# Designing a minibinder for a JAB domain surface

How can a small helical protein cover a greasy patch that is threaded with polar groups? The target, a JAB domain-containing protein from Sphingomonadaceae, presents methionine, leucine and phenylalanine side chains among acidic residues and exposed backbone. A binder has to bury the former while finding partners for the latter.

Target sequence: MTDFFEMPERWVLPDFIWKQSLEDMALDGAKGCEGVALWLGRHHEGAAVISACVLLRGPGVVKRPNHLSISAGLMNQVTMAALELDLILIGQVHSHSPLASTDLSYPDRYLGITERGYLSLVAPDFAQNPATRLAHCGVHVHEGAAGWRRMAAAEISSRFELPDLTPHAPLVIGGPA

Starting binder, 66 residues: MSRRERREARKRRLKEQFEQFQRNLDSGDDPPLSLQLPADASGPANAYEYWQYLFRAWYAIRADDR

The predicted pose of the binder on its target:
Amino acid sequence: MTDFFEMPERWVLPDFIWKQSLEDMALDGAKGCEGVALWLGRHHEGAAVISACVLLRGPGVVKRPNHLSISAGLMNQVTMAALELDLILIGQVHSHSPLASTDLSYPDRYLGITERGYLSLVAPDFAQNPATRLAHCGVHVHEGAAGWRRMAAAEISSRFELPDLTPHAPLVIGGPA
Amino acid sequence: MSRRERREARKRRLKEQFEQFQRNLDSGDDPPLSLQLPADASGPANAYEYWQYLFRAWYAIRADDR
Repeated sequence: MTDFFEMPERWVLPDFIWKQSLEDMALDGAKGCEGVALWLGRHHEGAAVISACVLLRGPGVVKRPNHLSISAGLMNQVTMAALELDLILIGQVHSHSPLASTDLSYPDRYLGITERGYLSLVAPDFAQNPATRLAHCGVHVHEGAAGWRRMAAAEISSRFELPDLTPHAPLVIGGPA
Repeated sequence: MSRRERREARKRRLKEQFEQFQRNLDSGDDPPLSLQLPADASGPANAYEYWQYLFRAWYAIRADDR
């Protein structure tokens, strides 16, 4: 298998997309469950620019207190939407309970997407704090053969920009909003 | 055929594969055995691996566009 992704030098994550991600995961967190959001975007001059938040609904996503899974069919719908928008999957965020760390679990590391440059963030506290910032999260990037690496706080602040751009609606895929 | 035209043709063919895969999943059928894989790749063992093959094909098209 050959890595197809460039490793981005920086990520642009519009603040409204971060907020959409936290807000949706907080709905699941209020039920004592993990939540998830996916991010679509494109590469531009060394940056990965995130431009759409994907929220998942329906039977293709399983959200439990200590378990999160997304079916192949639901992921297929996500990638069809990405193809139509001429975007790619840039990364994701999911939430863990207040009792768990923000490290990636074994399923997170080995059973999900493992392409070079892919982001996988873990938000604490079932995303119940709307003021959660990236530095509060486990921020992980996949390095291909070297596997997942968790970023230190200084790296997060130097490599991420969260501009205050005009919001647009998230993509809701797999079921009703 | 230009580079842009080849990209659009690849995108169209891939879109058809995504749509066929979705139809197979909706009907409960297994993915088609006639998947075209790179000569050095193992075939997918399950629906998730088949989705990963399609997902990587899309990213390869996007990588060529850069």

All structures and binding outcomes here come from computation, not measurement. Each trial makes substitutions in the binder, starting from the best design so far, and is judged against that design.

## The two helices along the target's helix

Trial 1. What does E19D/A63K do?

Result: Predicted affinity falls sharply. Binder Glu19, on helix 1, only grazes target Met80, as Ala63 on helix 2 does target Phe4. The variant cannot be placed reliably, and such faint contacts do not explain the loss.

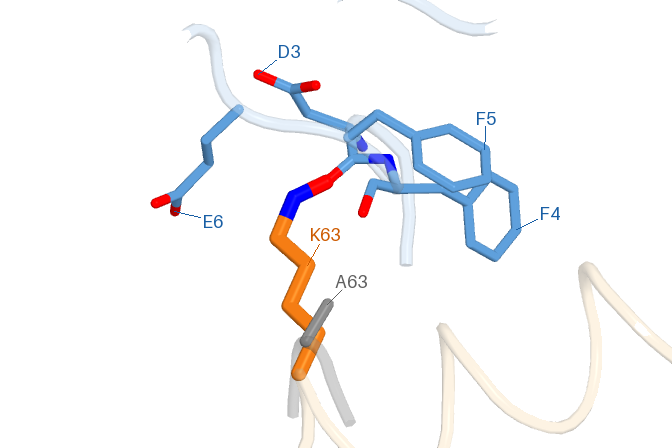
A63K near target Phe4, Phe5 and Glu6, with the old side chain gray, the new one orange and target residues blue. Throughout, dashed lines are the polar contacts of just the one model drawn; the description keeps to bonds found in a majority of the models.

Trial 2. How does A47L/W58Y, on helix 2, fare?

Result: It underperforms badly in silico. Binder Trp58 lies against target Leu83, Asp86 and Ile88 and hydrogen-bonds to the Leu87 backbone, whereas Ala47 hardly reaches target Ala72. No dependable pose emerges; tyrosine may be unable to reproduce the indole's fit.

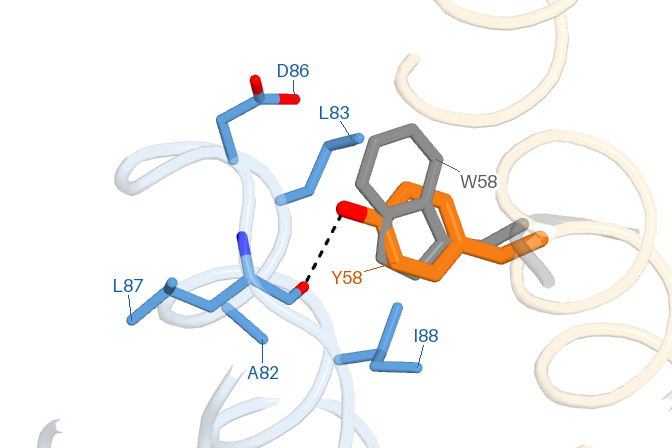
W58Y beside target Leu83, Asp86, Leu87 and Ile88.

Trial 3. What follows from F18T/L25V on helix 1?

Result: Computed binding goes down steeply, leaving no clear binding mode. Binder Phe18 covers target Thr79, Met80 and Leu83, while Leu25 just brushes target Ala72 and Gly73. Losing the larger hydrophobic contact is the likelier cause.

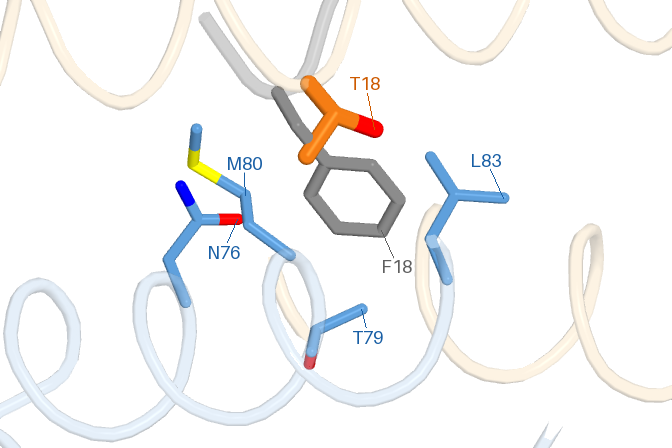
F18T beside target Asn76, Thr79, Met80 and Leu83.

Trial 4. What about A47D/W58L?

Result: The variant is predicted to bind far more weakly, and its placement is uncertain. Leucine cannot make tryptophan's hydrogen bond to target Leu87, although the new charge near target Ala72 could also contribute.

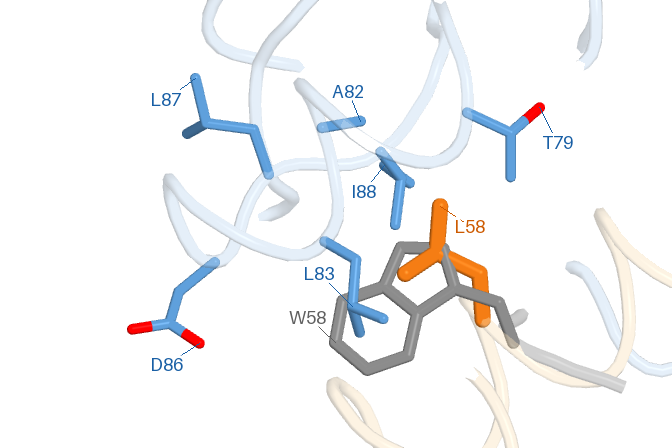
W58L beside target Leu83, Asp86, Leu87 and Ile88.

Trial 5. Does R7S, on helix 1, matter?

Result: It is expected to reduce affinity. Binder Arg7 forms a salt bridge with target Asp86. Serine makes no lasting contact, probably because it is too short.

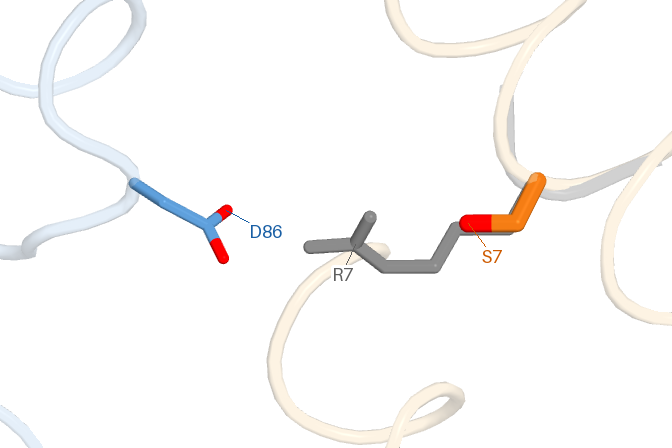
R7S near target Asp86.

Trial 6. What happens with K15R/F18M on helix 1?

Result: Predicted affinity rises greatly, and both substitutions carry forward. Binder Arg15 keeps lysine's salt bridge to target Glu84 and its packing on Leu83, while Met18 covers the same residues as phenylalanine. Elsewhere, binder Leu14 gains target Leu83, and binder Gln52 hydrogen-bonds to the target's Gly112 backbone. Flexible methionine may let the helices settle, but neither substitution can be credited alone.

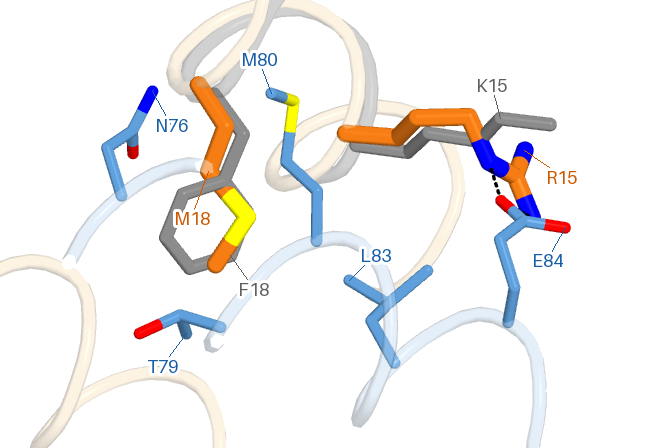
K15R/F18M beside target Thr79, Met80, Leu83 and Glu84.

## Around target Asn76 and Thr79

Trial 7. What does F55N do on helix 2?

Result: Computed binding goes up, so Asn55 joins the best design so far. Phenylalanine rests on target Leu89, Ile113 and Glu115; asparagine retains Ile113 and both touches and hydrogen-bonds to target Thr79. Binder Ala63 also gains target Phe4. Satisfying the threonine hydroxyl plausibly outweighs the lost ring.

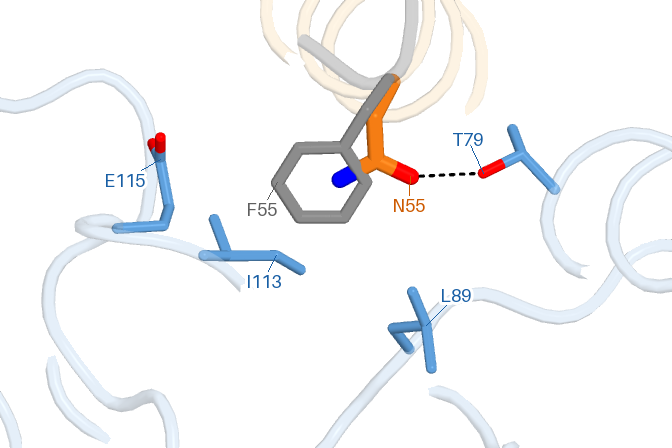
F55N among target Thr79, Leu89, Ile113 and Glu115.

Trial 8. How does Q22F, on helix 1, compare?

Result: It is predicted to bind much more weakly. Binder Gln22 sits against target Gly73 and hydrogen-bonds to target Asn76. The variant has no trustworthy pose, perhaps because a bulky ring cannot replace that polar link.

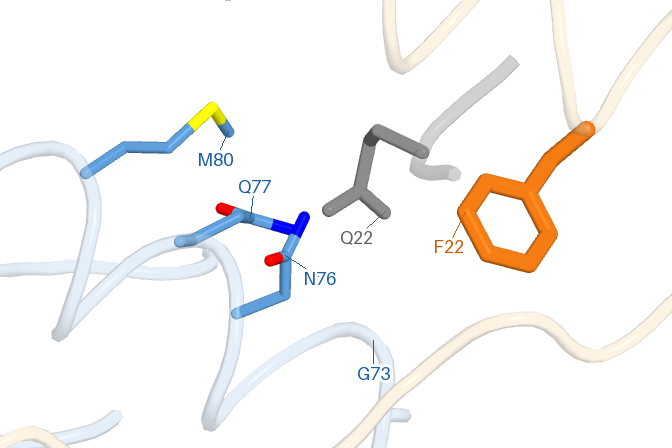
Q22F, laid onto the earlier design's pose, near target Gly73, Asn76, Gln77 and Met80.

Trial 9. What comes of M18N/A60L?

Result: Predicted affinity falls a long way, with no convincing placement. Asparagine would bring an amide to the target Met80 and Leu83 patch that methionine covers. Leucine might also crowd target Phe4, where binder Ala60 of helix 2 rests. Either could be responsible.

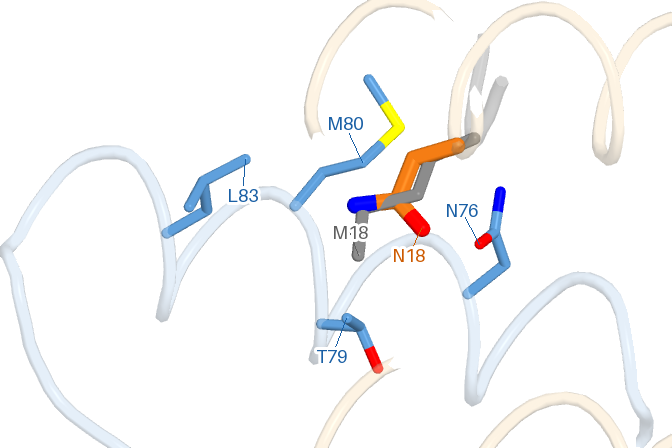
M18N beside target Asn76, Thr79, Met80 and Leu83.

Trial 10. What is the effect of W51M/W58I on helix 2?

Result: The pair underperforms in silico. Binder Met51 still touches target Met75 and Asn76, and Ile58 meets target Ala82, Leu83 and Ile88. However, the tryptophans' hydrogen bonds to target Thr79 and the Met75 and Leu87 backbones vanish, as does binder Asn55's bond to Thr79. Hydrophobic packing alone seems an incomplete replacement.

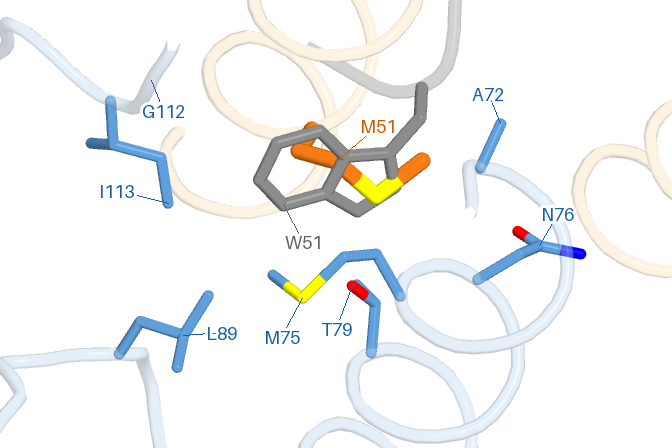
W51M among target Met75, Asn76, Thr79 and Ile113.

## The two ends of the interface

Trial 11. What does R7Y/F21V change on helix 1?

Result: Computed binding stays about level, and the pair is not kept. Binder Tyr7 replaces the salt bridge to target Asp86 with a hydrogen bond, while Val21 largely gives up phenylalanine's contact with target Asn76. Set beside R7S, this suggests that reaching Asp86 matters more than charge.

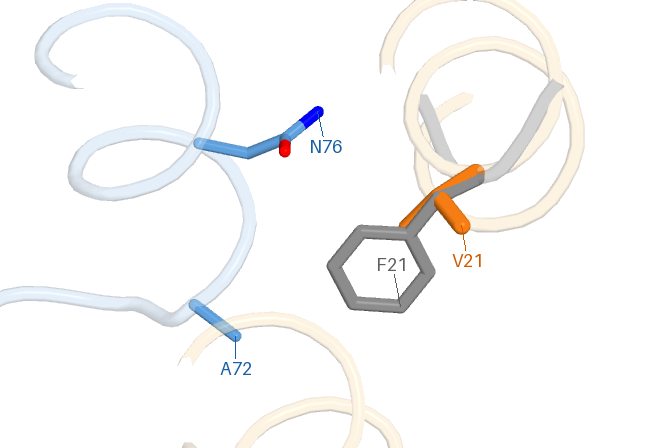
F21V near target Ala72 and Asn76.

Trial 12. How does Y48W/R66K perform?

Result: Predicted affinity is essentially unchanged, so neither is adopted. On helix 2, Trp48 keeps tyrosine's contact with target Ala72, adds Ser71 and Met75, and bonds to the target backbone at Leu111 instead of Gly112. The binder's last residue loses only glancing contacts. Broader packing brings no evident net benefit.

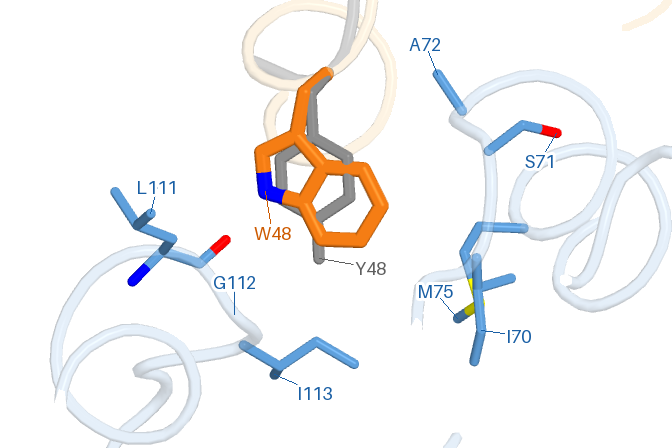
Y48W among target Ser71, Ala72, Met75, Leu111 and Gly112.

Trial 13. What happens with P32L/Y59R?

Result: It performs about equally in silico and is left behind. Binder loop position 32 has no stable target contact either way. On helix 2, Arg59 loses tyrosine's packing on target Phe4 and bond to the Leu89 backbone, but a salt bridge to target Glu115 may compensate.

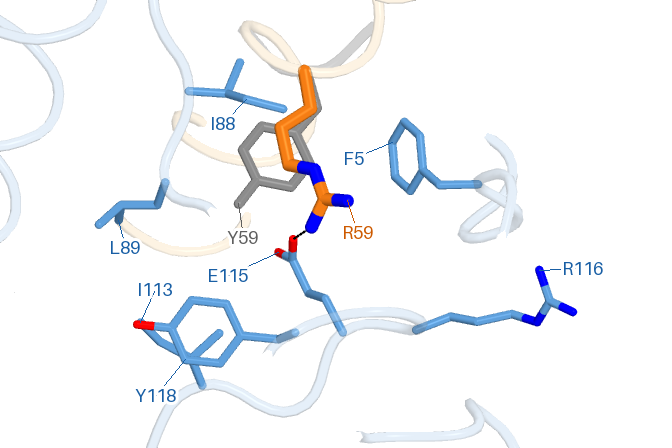
Y59R among target Phe5, Ile88, Leu89 and Glu115.

Trial 14. Does A47Y make a difference?

Result: Computed binding hardly moves, and Ala47 stays. Tyrosine, like alanine, only skims target Ala72. This tolerance of bulk hints that Trp58 was the costlier loss in trials 2 and 4.

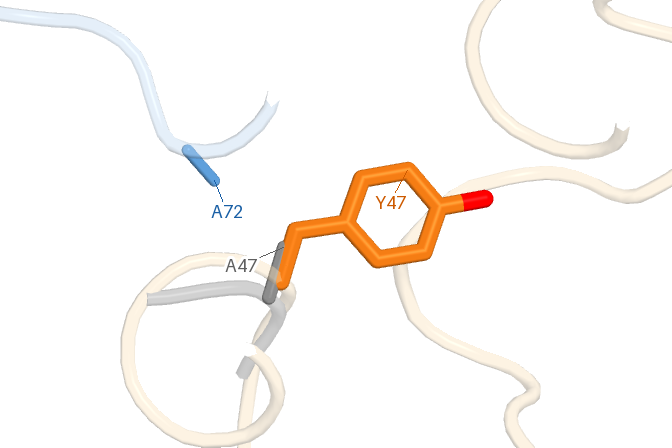
A47Y near target Ala72.

## The strands around target Arg42

Trial 15. What does Q22E/R62L bring?

Result: Predicted affinity holds roughly steady, and the pair is set aside. Binder Glu22 hydrogen-bonds to target Gln77 instead of Asn76. On helix 2, Leu62 packs against target Arg42, removing a close approach of positive charges but giving up arginine's contacts with target Asp86 and Ile88.

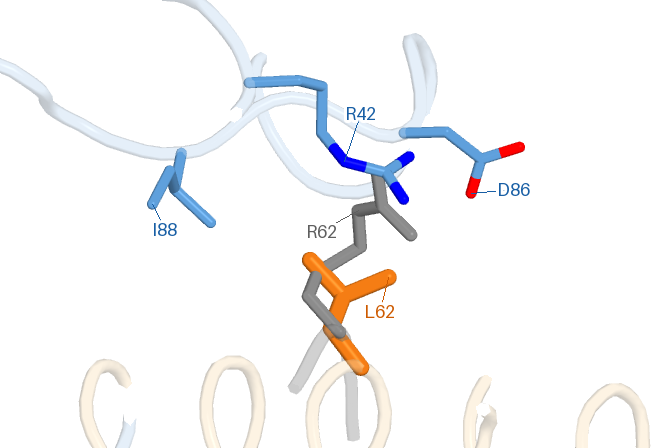
R62L beside target Arg42, Asp86 and Ile88.

Trial 16. And K11R/R62L?

Result: It is predicted to bind about as tightly, so the best design so far stands. On helix 1, Arg11 keeps lysine's hold on target Leu83 and adds a bond to the Glu84 backbone. Binder Leu62 again meets target Arg42; relieved repulsion and lost contacts may cancel.

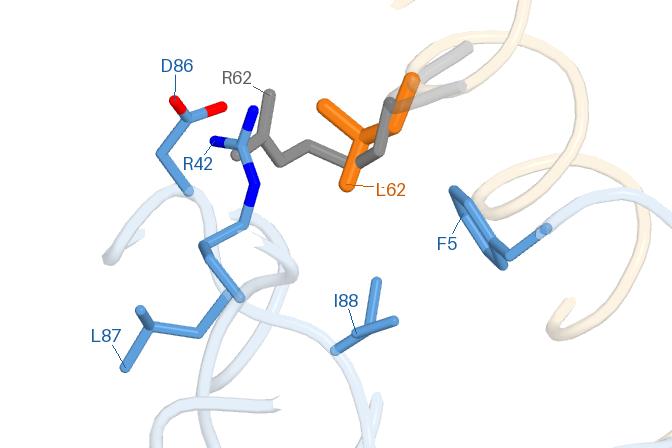
R62L among target Phe5, Arg42, Asp86 and Ile88.

Trial 17. How does M18I/R62Y fare?

Result: The pair is expected to enhance affinity and is kept. Binder Tyr62 removes the like-charge pairing, lies against target Phe5, Arg42 and Ile88, and hydrogen-bonds to the His43 backbone. Binder Ile18 lets go of target Thr79 and Leu83 but retains Met80, which binder Arg15 and Glu19 now also touch. Tyrosine's fuller fit is a plausible reason, though the two substitutions are not separated.

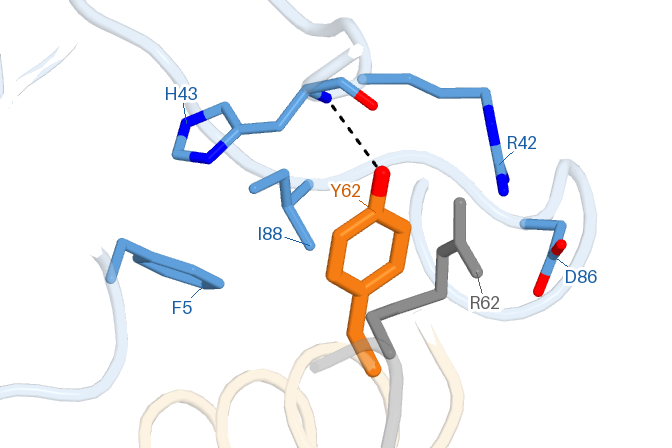
R62Y among target Phe5, Arg42, His43 and Ile88.

## The whole interface

The overall best design carries K15R/F18I/F55N/R62Y. It is predicted to bind far more tightly than the start, with a confidently modelled interface.

Final sequence: MSRRERREARKRRLREQIEQFQRNLDSGDDPPLSLQLPADASGPANAYEYWQYLNRAWYAIYADDR

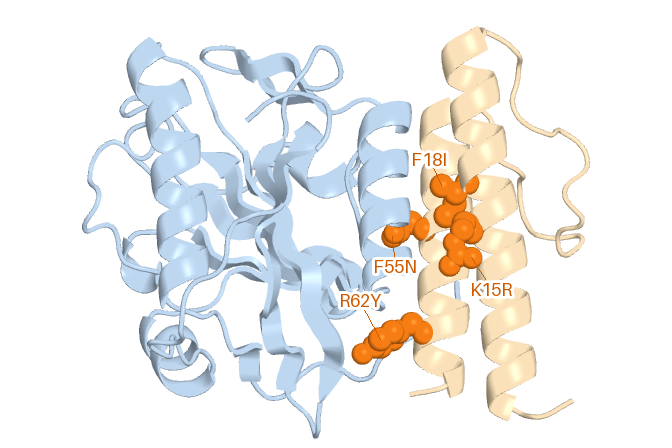
The final complex, with the target pale blue, the binder pale orange and side chains that differ from the start as orange spheres.

On binder helix 1, the predictions favor a hydrophobic residue at 18 over target Met80, a polar one at 22 near target Asn76, and long hydrogen-bond donors at 7, 11 and 15 facing target Glu84 and Asp86.

On helix 2, they favor side chains that both pack and hydrogen-bond: Trp51 and Asn55 at target Thr79, and Trp58, Tyr59 and Tyr62 along exposed target backbone. Binder positions 47, 48 and 59 show some latitude.

The predictions argue against a short side chain at binder position 7 and phenylalanine at 22. Less directly, since these substitutions come in pairs, they also disfavor small polar residues at 18, replacing Trp51 or Trp58, leucine at 60, and E19D/A63K.